# Editing a minibinder against a DUF4843 domain-containing protein

The target is a DUF4843 domain-containing protein from Bacteria candidate phyla.

Target sequence: MKKFMALMLLVIMFMACDYAKESLEYKPDIEVVFMNPIGWYTSPFDTAVVAVIEEIKFVATNSVDCYLREVTWEYVDANYDTFYVGAPLALFAKIEGRVNPEEVDTTTIENLALPLQPARDHLGGDNAAARAYLHFVAESEYDPEQTDTCTAWFGIYLLD

Starting minibinder: KGGLFLKEYYKLAKKYAGDFSKELQEVEEILEEYEGEELSLEEEMEIQRLQNKLSDKLYEEFKRR

Every structure and effect on binding described here comes from computational prediction, with no laboratory measurement behind it.

## The binder's two ends

The F62K variant is predicted to outperform its parent, the starting design, in binding. Near the end of binder helix 3, Phe62 rests against target Ala128, Ala129 and Leu159, whereas Lys62 lies against target Tyr80. The whole binder also shifts: its Tyr9 reaches target Gly39, Trp153 and Gly155, while its Glu44 loses a salt bridge to target Lys57. The gain may therefore owe more to the new pose than to the lysine's own contact. This variant becomes the parent, the design on which further edits are made.

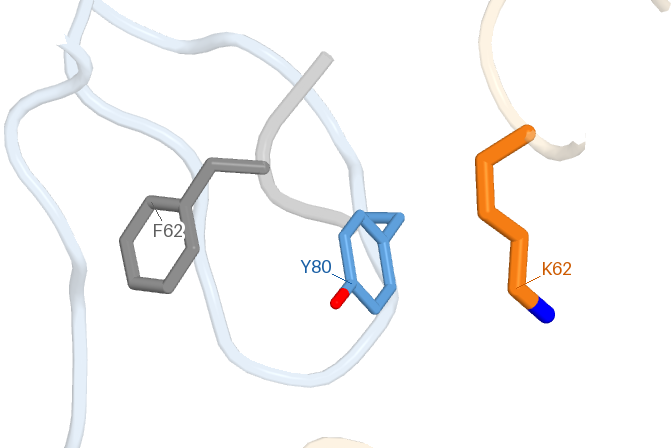
F62K beside target Tyr80, with the old binder laid onto the new pose; close-ups show the old side chain in gray, the new in orange and target residues in blue. In every panel, a dashed line is a polar contact in that particular model; the text counts only contacts that most of the models share.

G3Y renders the binder far less potent in the prediction. Gly3, in the binder's N-terminal loop, only grazes target Pro37, Gly39 and Trp40. With tyrosine there, the binder cannot be placed reliably, so its new contacts are unknown. The loop may need glycine's small size or backbone freedom.

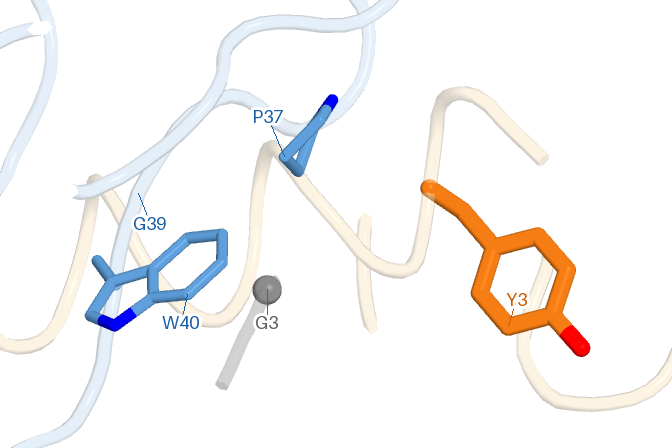
G3Y laid onto the parent's pose, near target Pro37, Gly39 and Trp40.

## Helices 2 and 3 against the target's sheet and loops

If the binder acquires D19N+D56N, the complex is expected to be more stable. Both aspartates make only marginal contact. In their place, binder Asn19 hydrogen-bonds to target Asn79 and the Ala78 backbone, and binder Asn56 sits against target Thr151 and bonds to its backbone. Asparagine has nearly the shape of aspartate, but it is neutral and can donate hydrogen bonds, which plausibly suits these sites. Neither edit can be credited alone, and both pass into the new parent.

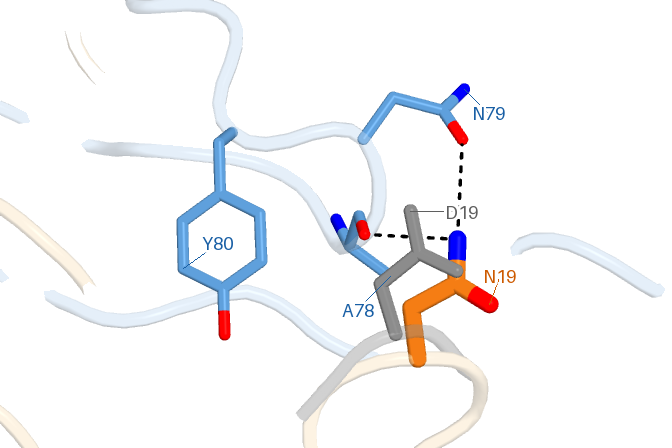
D19N beside target Ala78, Asn79 and Tyr80.

With N56T, the binder is predicted to bind about as before. Binder Thr56 still touches target Thr151 but lacks the hydrogen bond, and binder Tyr16 gains contact with target Ala128. That bond appears dispensable, or its loss is offset. The parent keeps Asn56.

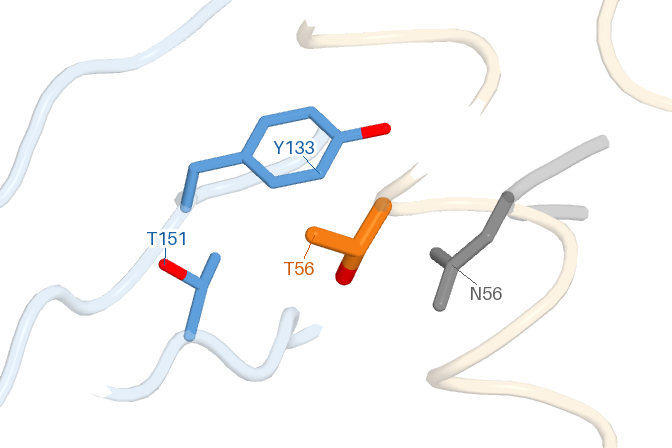
N56T beside target Tyr133 and Thr151.

For E44F, predicted affinity is greatly diminished versus the parent. Binder Glu44, early in helix 3, leans on target Phe34. Although aromatic rings often pair well, this variant yields no trustworthy pose, so its contacts cannot explain the loss.

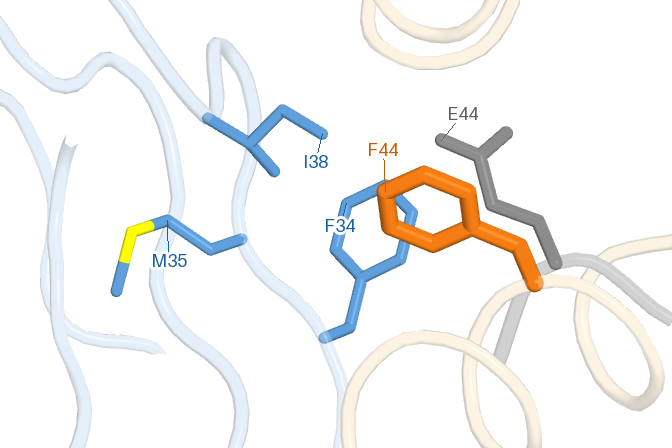
E44F near target Phe34, Met35 and Ile38.

## Contacts along the N-terminal loop and helix 3

G3Y, now made on the parent carrying both new asparagines, again underperforms by a wide margin in predicted binding. The glycine's light contact with target Pro37, Gly39 and Trp40 again gives way to an uncertain placement. The edits in the helices evidently do not make up for a tyrosine here.

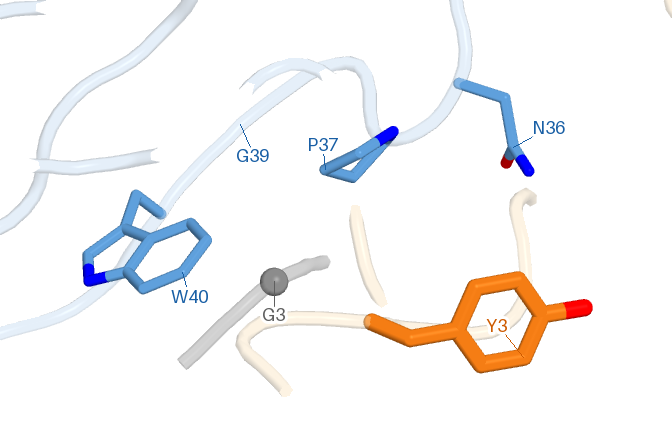
G3Y laid onto the parent's pose, near target Asn36, Pro37, Gly39 and Trp40.

E44Q makes the modelled binder far less potent. Gln44 touches target Phe34 just as glutamate does, but elsewhere binder Lys1 and Asn19 lose hydrogen bonds to target Tyr41 and Asn79, and binder Arg49 leaves target Val33. The local contact does not explain so large a drop. Since glutamine and phenylalanine both remove a negative charge, that charge may matter even without a salt bridge to the target.

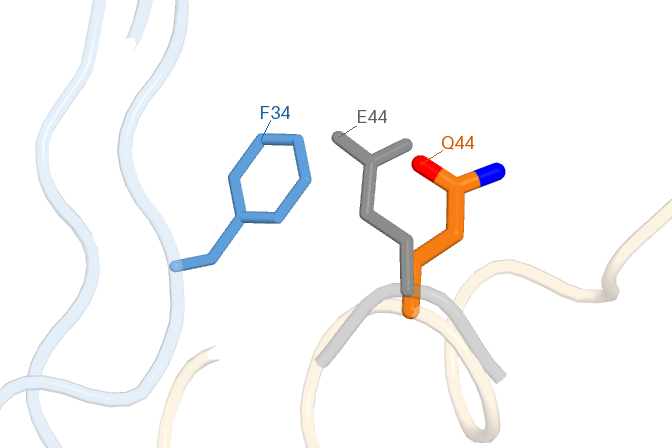
E44Q beside target Phe34.

Should the binder acquire Y59Q, the complex is expected to be much less stable. In the parent, Tyr59 of helix 3 lies against target Glu74 and Tyr133 and hydrogen-bonds to the glutamate. The variant has no dependable pose. Glutamine can also form hydrogen bonds, so the ring's reach and flat surface are probably what is missed.

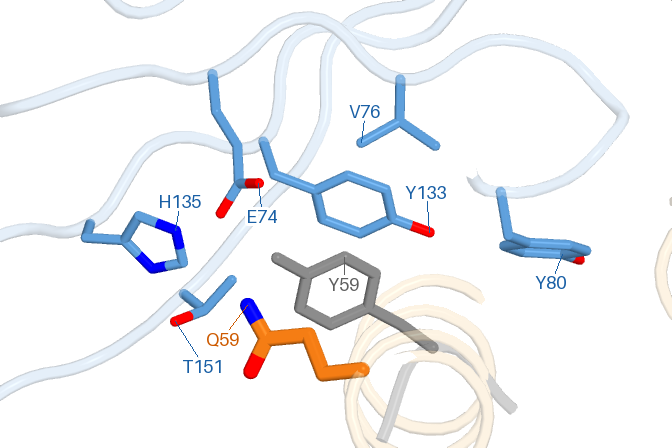
Y59Q laid onto the parent's pose, near target Glu74, Tyr80, Tyr133 and His135.

## Around target Ile38, Tyr41 and Tyr157

Carrying K1M+Y16F, the binder is predicted to bind less readily. Met1 spreads over target Tyr41, Thr42, Ser43 and Asp46 but lacks the backbone hydrogen bond that Lys1 makes to Tyr41. Binder Phe16 keeps the tyrosine's contacts with target Tyr157 and Leu159. Elsewhere, binder Leu4 leaves Tyr157, and binder Asn19 loses its bond to target Asn79. The decline cannot be assigned to either edit, and neither is kept.

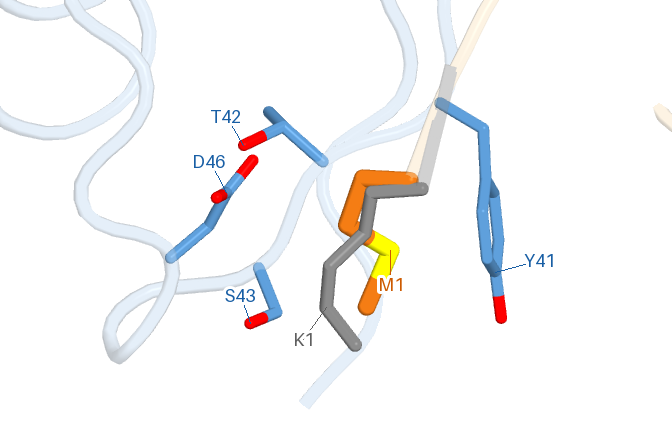
K1M beside target Tyr41, Thr42, Ser43 and Asp46.

For Y9I, computed affinity falls far below the parent's. Tyr9 of binder helix 1 covers target Ile38, Gly39, Trp153, Gly155 and Tyr157, while isoleucine reaches only Ile38 and Tyr157. Binder Leu24 also loses touch with Trp153. Glycines in a sheet leave a shallow floor, which a long, flat ring probably fills better than a short, branched side chain.

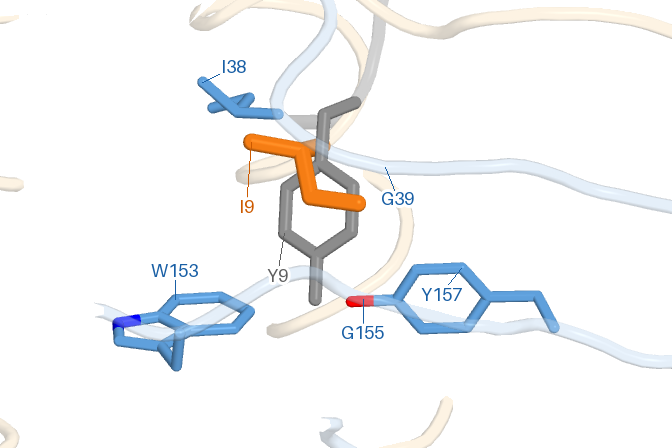
Y9I against target Ile38, Gly39, Trp153, Gly155 and Tyr157.

The G3I variant greatly underperforms the parent in predicted binding. Where binder Gly3 skims target Pro37, Gly39 and Trp40, isoleucine leaves the pose unresolved. Aliphatic and aromatic replacements thus fare alike, supporting the inference that this loop position needs to be small or flexible.

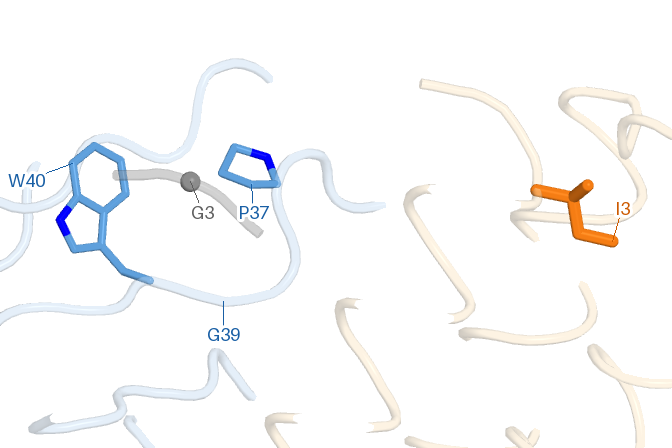
G3I laid onto the parent's pose, near target Pro37, Gly39 and Trp40.

Q48W is predicted to render the binder far less potent. Gln48 of helix 3 touches target Phe34 and Met35 and hydrogen-bonds to the Met35 backbone. Tryptophan reaches more widely, to target Val32, Val33, Met35, Ile38 and Ala152, but gives up that bond. New polar contacts form farther along the helix, while binder Leu4, Leu24 and Glu44 part from target Tyr157, Trp153 and Phe34, respectively. The bulky ring seems to gain its contacts at the expense of the wider fit.

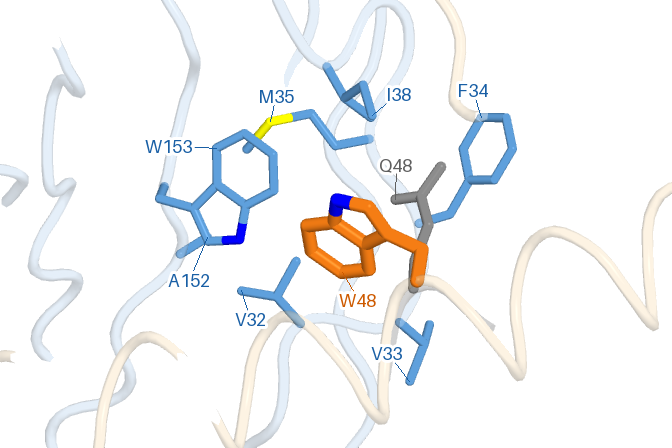
Q48W among target Val32, Val33, Phe34, Met35, Ile38 and Ala152.

If the binder takes on L4K, the modelled complex is much less stable. Binder Leu4 pairs its backbone with target Ile38 and Gly39 and nestles against Gly39, Trp40, Tyr41 and Tyr157. Lys4 holds no consistent contact, and binder Lys1 and Gly2 lose their hydrogen bonds to Tyr41. A charge is probably unwelcome in this aromatic patch, and the neighbouring loop residues appear to come away with it.

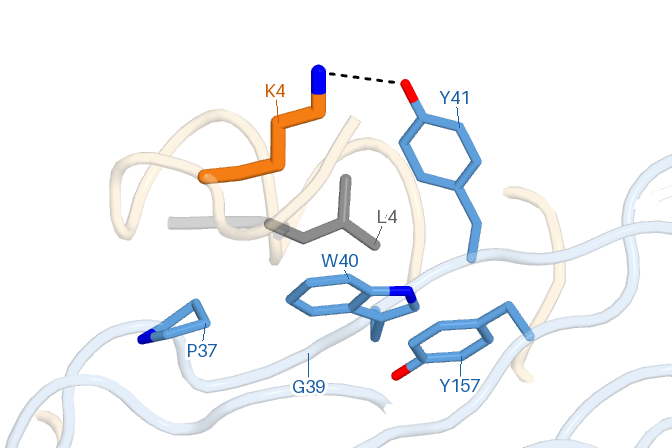
L4K near target Gly39, Trp40, Tyr41 and Tyr157.

With L4F, the binder is expected to bind less readily, though the drop is smaller than with lysine. Phe4 preserves the backbone pairing and adds packing against target Ile38 and Gly155. However, binder Tyr9 loses target Gly39 and Gly155, and binder Lys1 loses its bond to target Tyr41. The larger ring may compete with Tyr9 for the same surface. The parent keeps leucine.

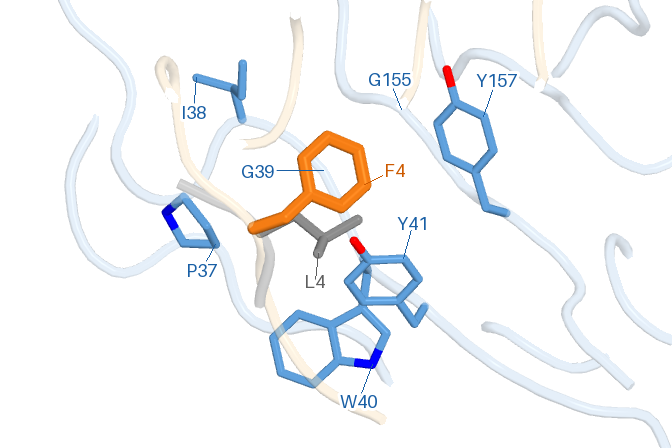
L4F against target Ile38, Gly39, Trp40, Tyr41, Gly155 and Tyr157.

For F5E, predicted affinity improves over the parent. Binder Phe5 rests on target Asn36 and Pro37, whereas Glu5 merely brushes them and Ile38. Binder Lys1 also stops packing against target Tyr41. These contacts do not explain the gain, although a loop position open to water might prefer a charged side chain to a hydrophobic ring. This variant becomes the parent.

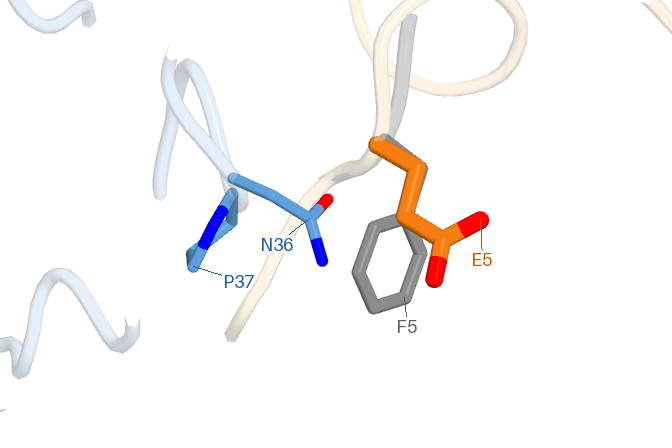
F5E beside target Asn36 and Pro37.

The L4Q+N52Y variant falls far short of the parent in predicted binding. Binder Gln4 keeps the backbone pairing and adds a hydrogen bond to the backbone of target Trp40, but loses target Tyr157. On helix 3, Tyr52 extends the asparagine's contact with target Ala152 to Val32 and Trp153. Among other rearrangements, binder Tyr9 loses its backbone hydrogen bond to Tyr157. A cost for replacing Leu4 would fit the earlier variants, but the effect of Tyr52 cannot be separated from it.

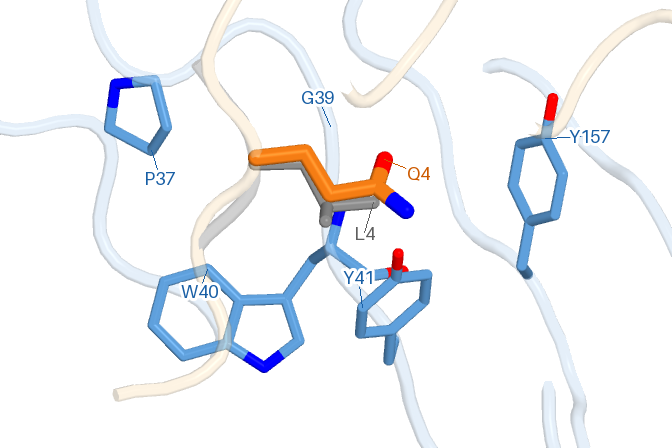
L4Q beside target Gly39, Trp40, Tyr41 and Tyr157.

## The patches at target Tyr80 and Phe34

F20I+L41F leaves the binder far less potent in the prediction. Phe20 of binder helix 2 sits among target Asp77, Ala78, Tyr80, Ala129, Ala130 and Arg131, the patch that binder Tyr59 occupies in the starting pose. Ile20 makes no lasting contact, and its neighbour Asn19 loses target Ala78 and Asn79. Binder Phe41 keeps the leucine's contact with target Phe34 and adds Lys57. The vacated patch is a plausible cause, though neither edit is tested alone. Neither is carried forward.

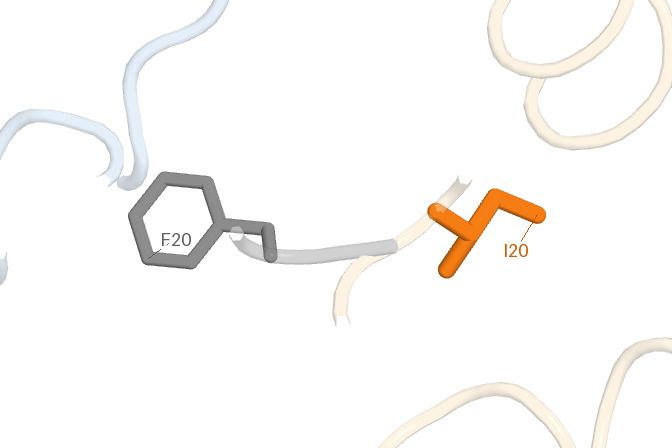
F20I with the old binder laid onto the new pose and no target residue near enough to draw.

## The interface as a whole

The best design is F5E+D19N+D56N+F62K. It is predicted to bind far better than the starting design, and its interface is modelled with confidence.

Final sequence: KGGLELKEYYKLAKKYAGNFSKELQEVEEILEEYEGEELSLEEEMEIQRLQNKLSNKLYEEKKRR

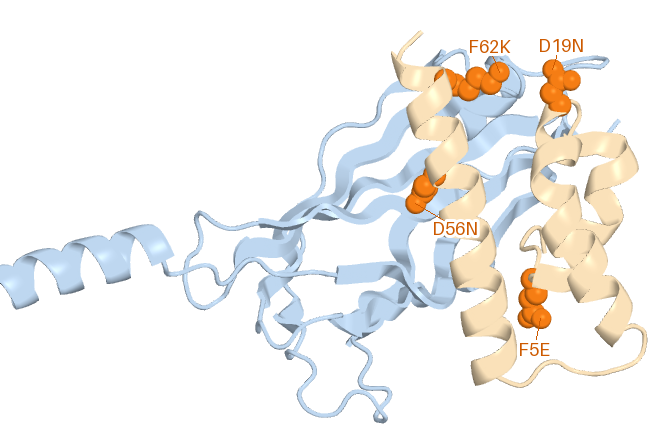
The final complex, with the target in pale blue, the binder in pale orange and side chains that differ from the start as orange spheres.

The predictions favor a binder whose N-terminal loop pairs backbone to backbone with the target strand from Ile38 to Tyr41. That loop does best with glycine at position 3, a medium-sized hydrophobic leucine at 4, and glutamate in preference to phenylalanine at 5.

Aromatic side chains appear to anchor the helices. Binder Tyr9 covers target Gly39 and Gly155, binder Phe20 fills the patch by target Tyr80 and Arg131, and binder Tyr59 meets target Glu74, Tyr133 and His135. Around them, the predictions favor polar binder residues: glutamate at 44, glutamine at 48 to bond with the target's Met35 backbone, and lysine at 62 beside target Tyr80. Asparagines at 19 and 56 are favored as a pair, with threonine about as good at 56.

The predictions argue against bulk at binder positions 3 and 48, a charge or a larger ring at 4, loss of the charge at 44, and removal of the aromatic anchors. On this target, a side chain that touches more surface can still lower predicted affinity, so each edit should be judged together with what the rest of the interface gives up.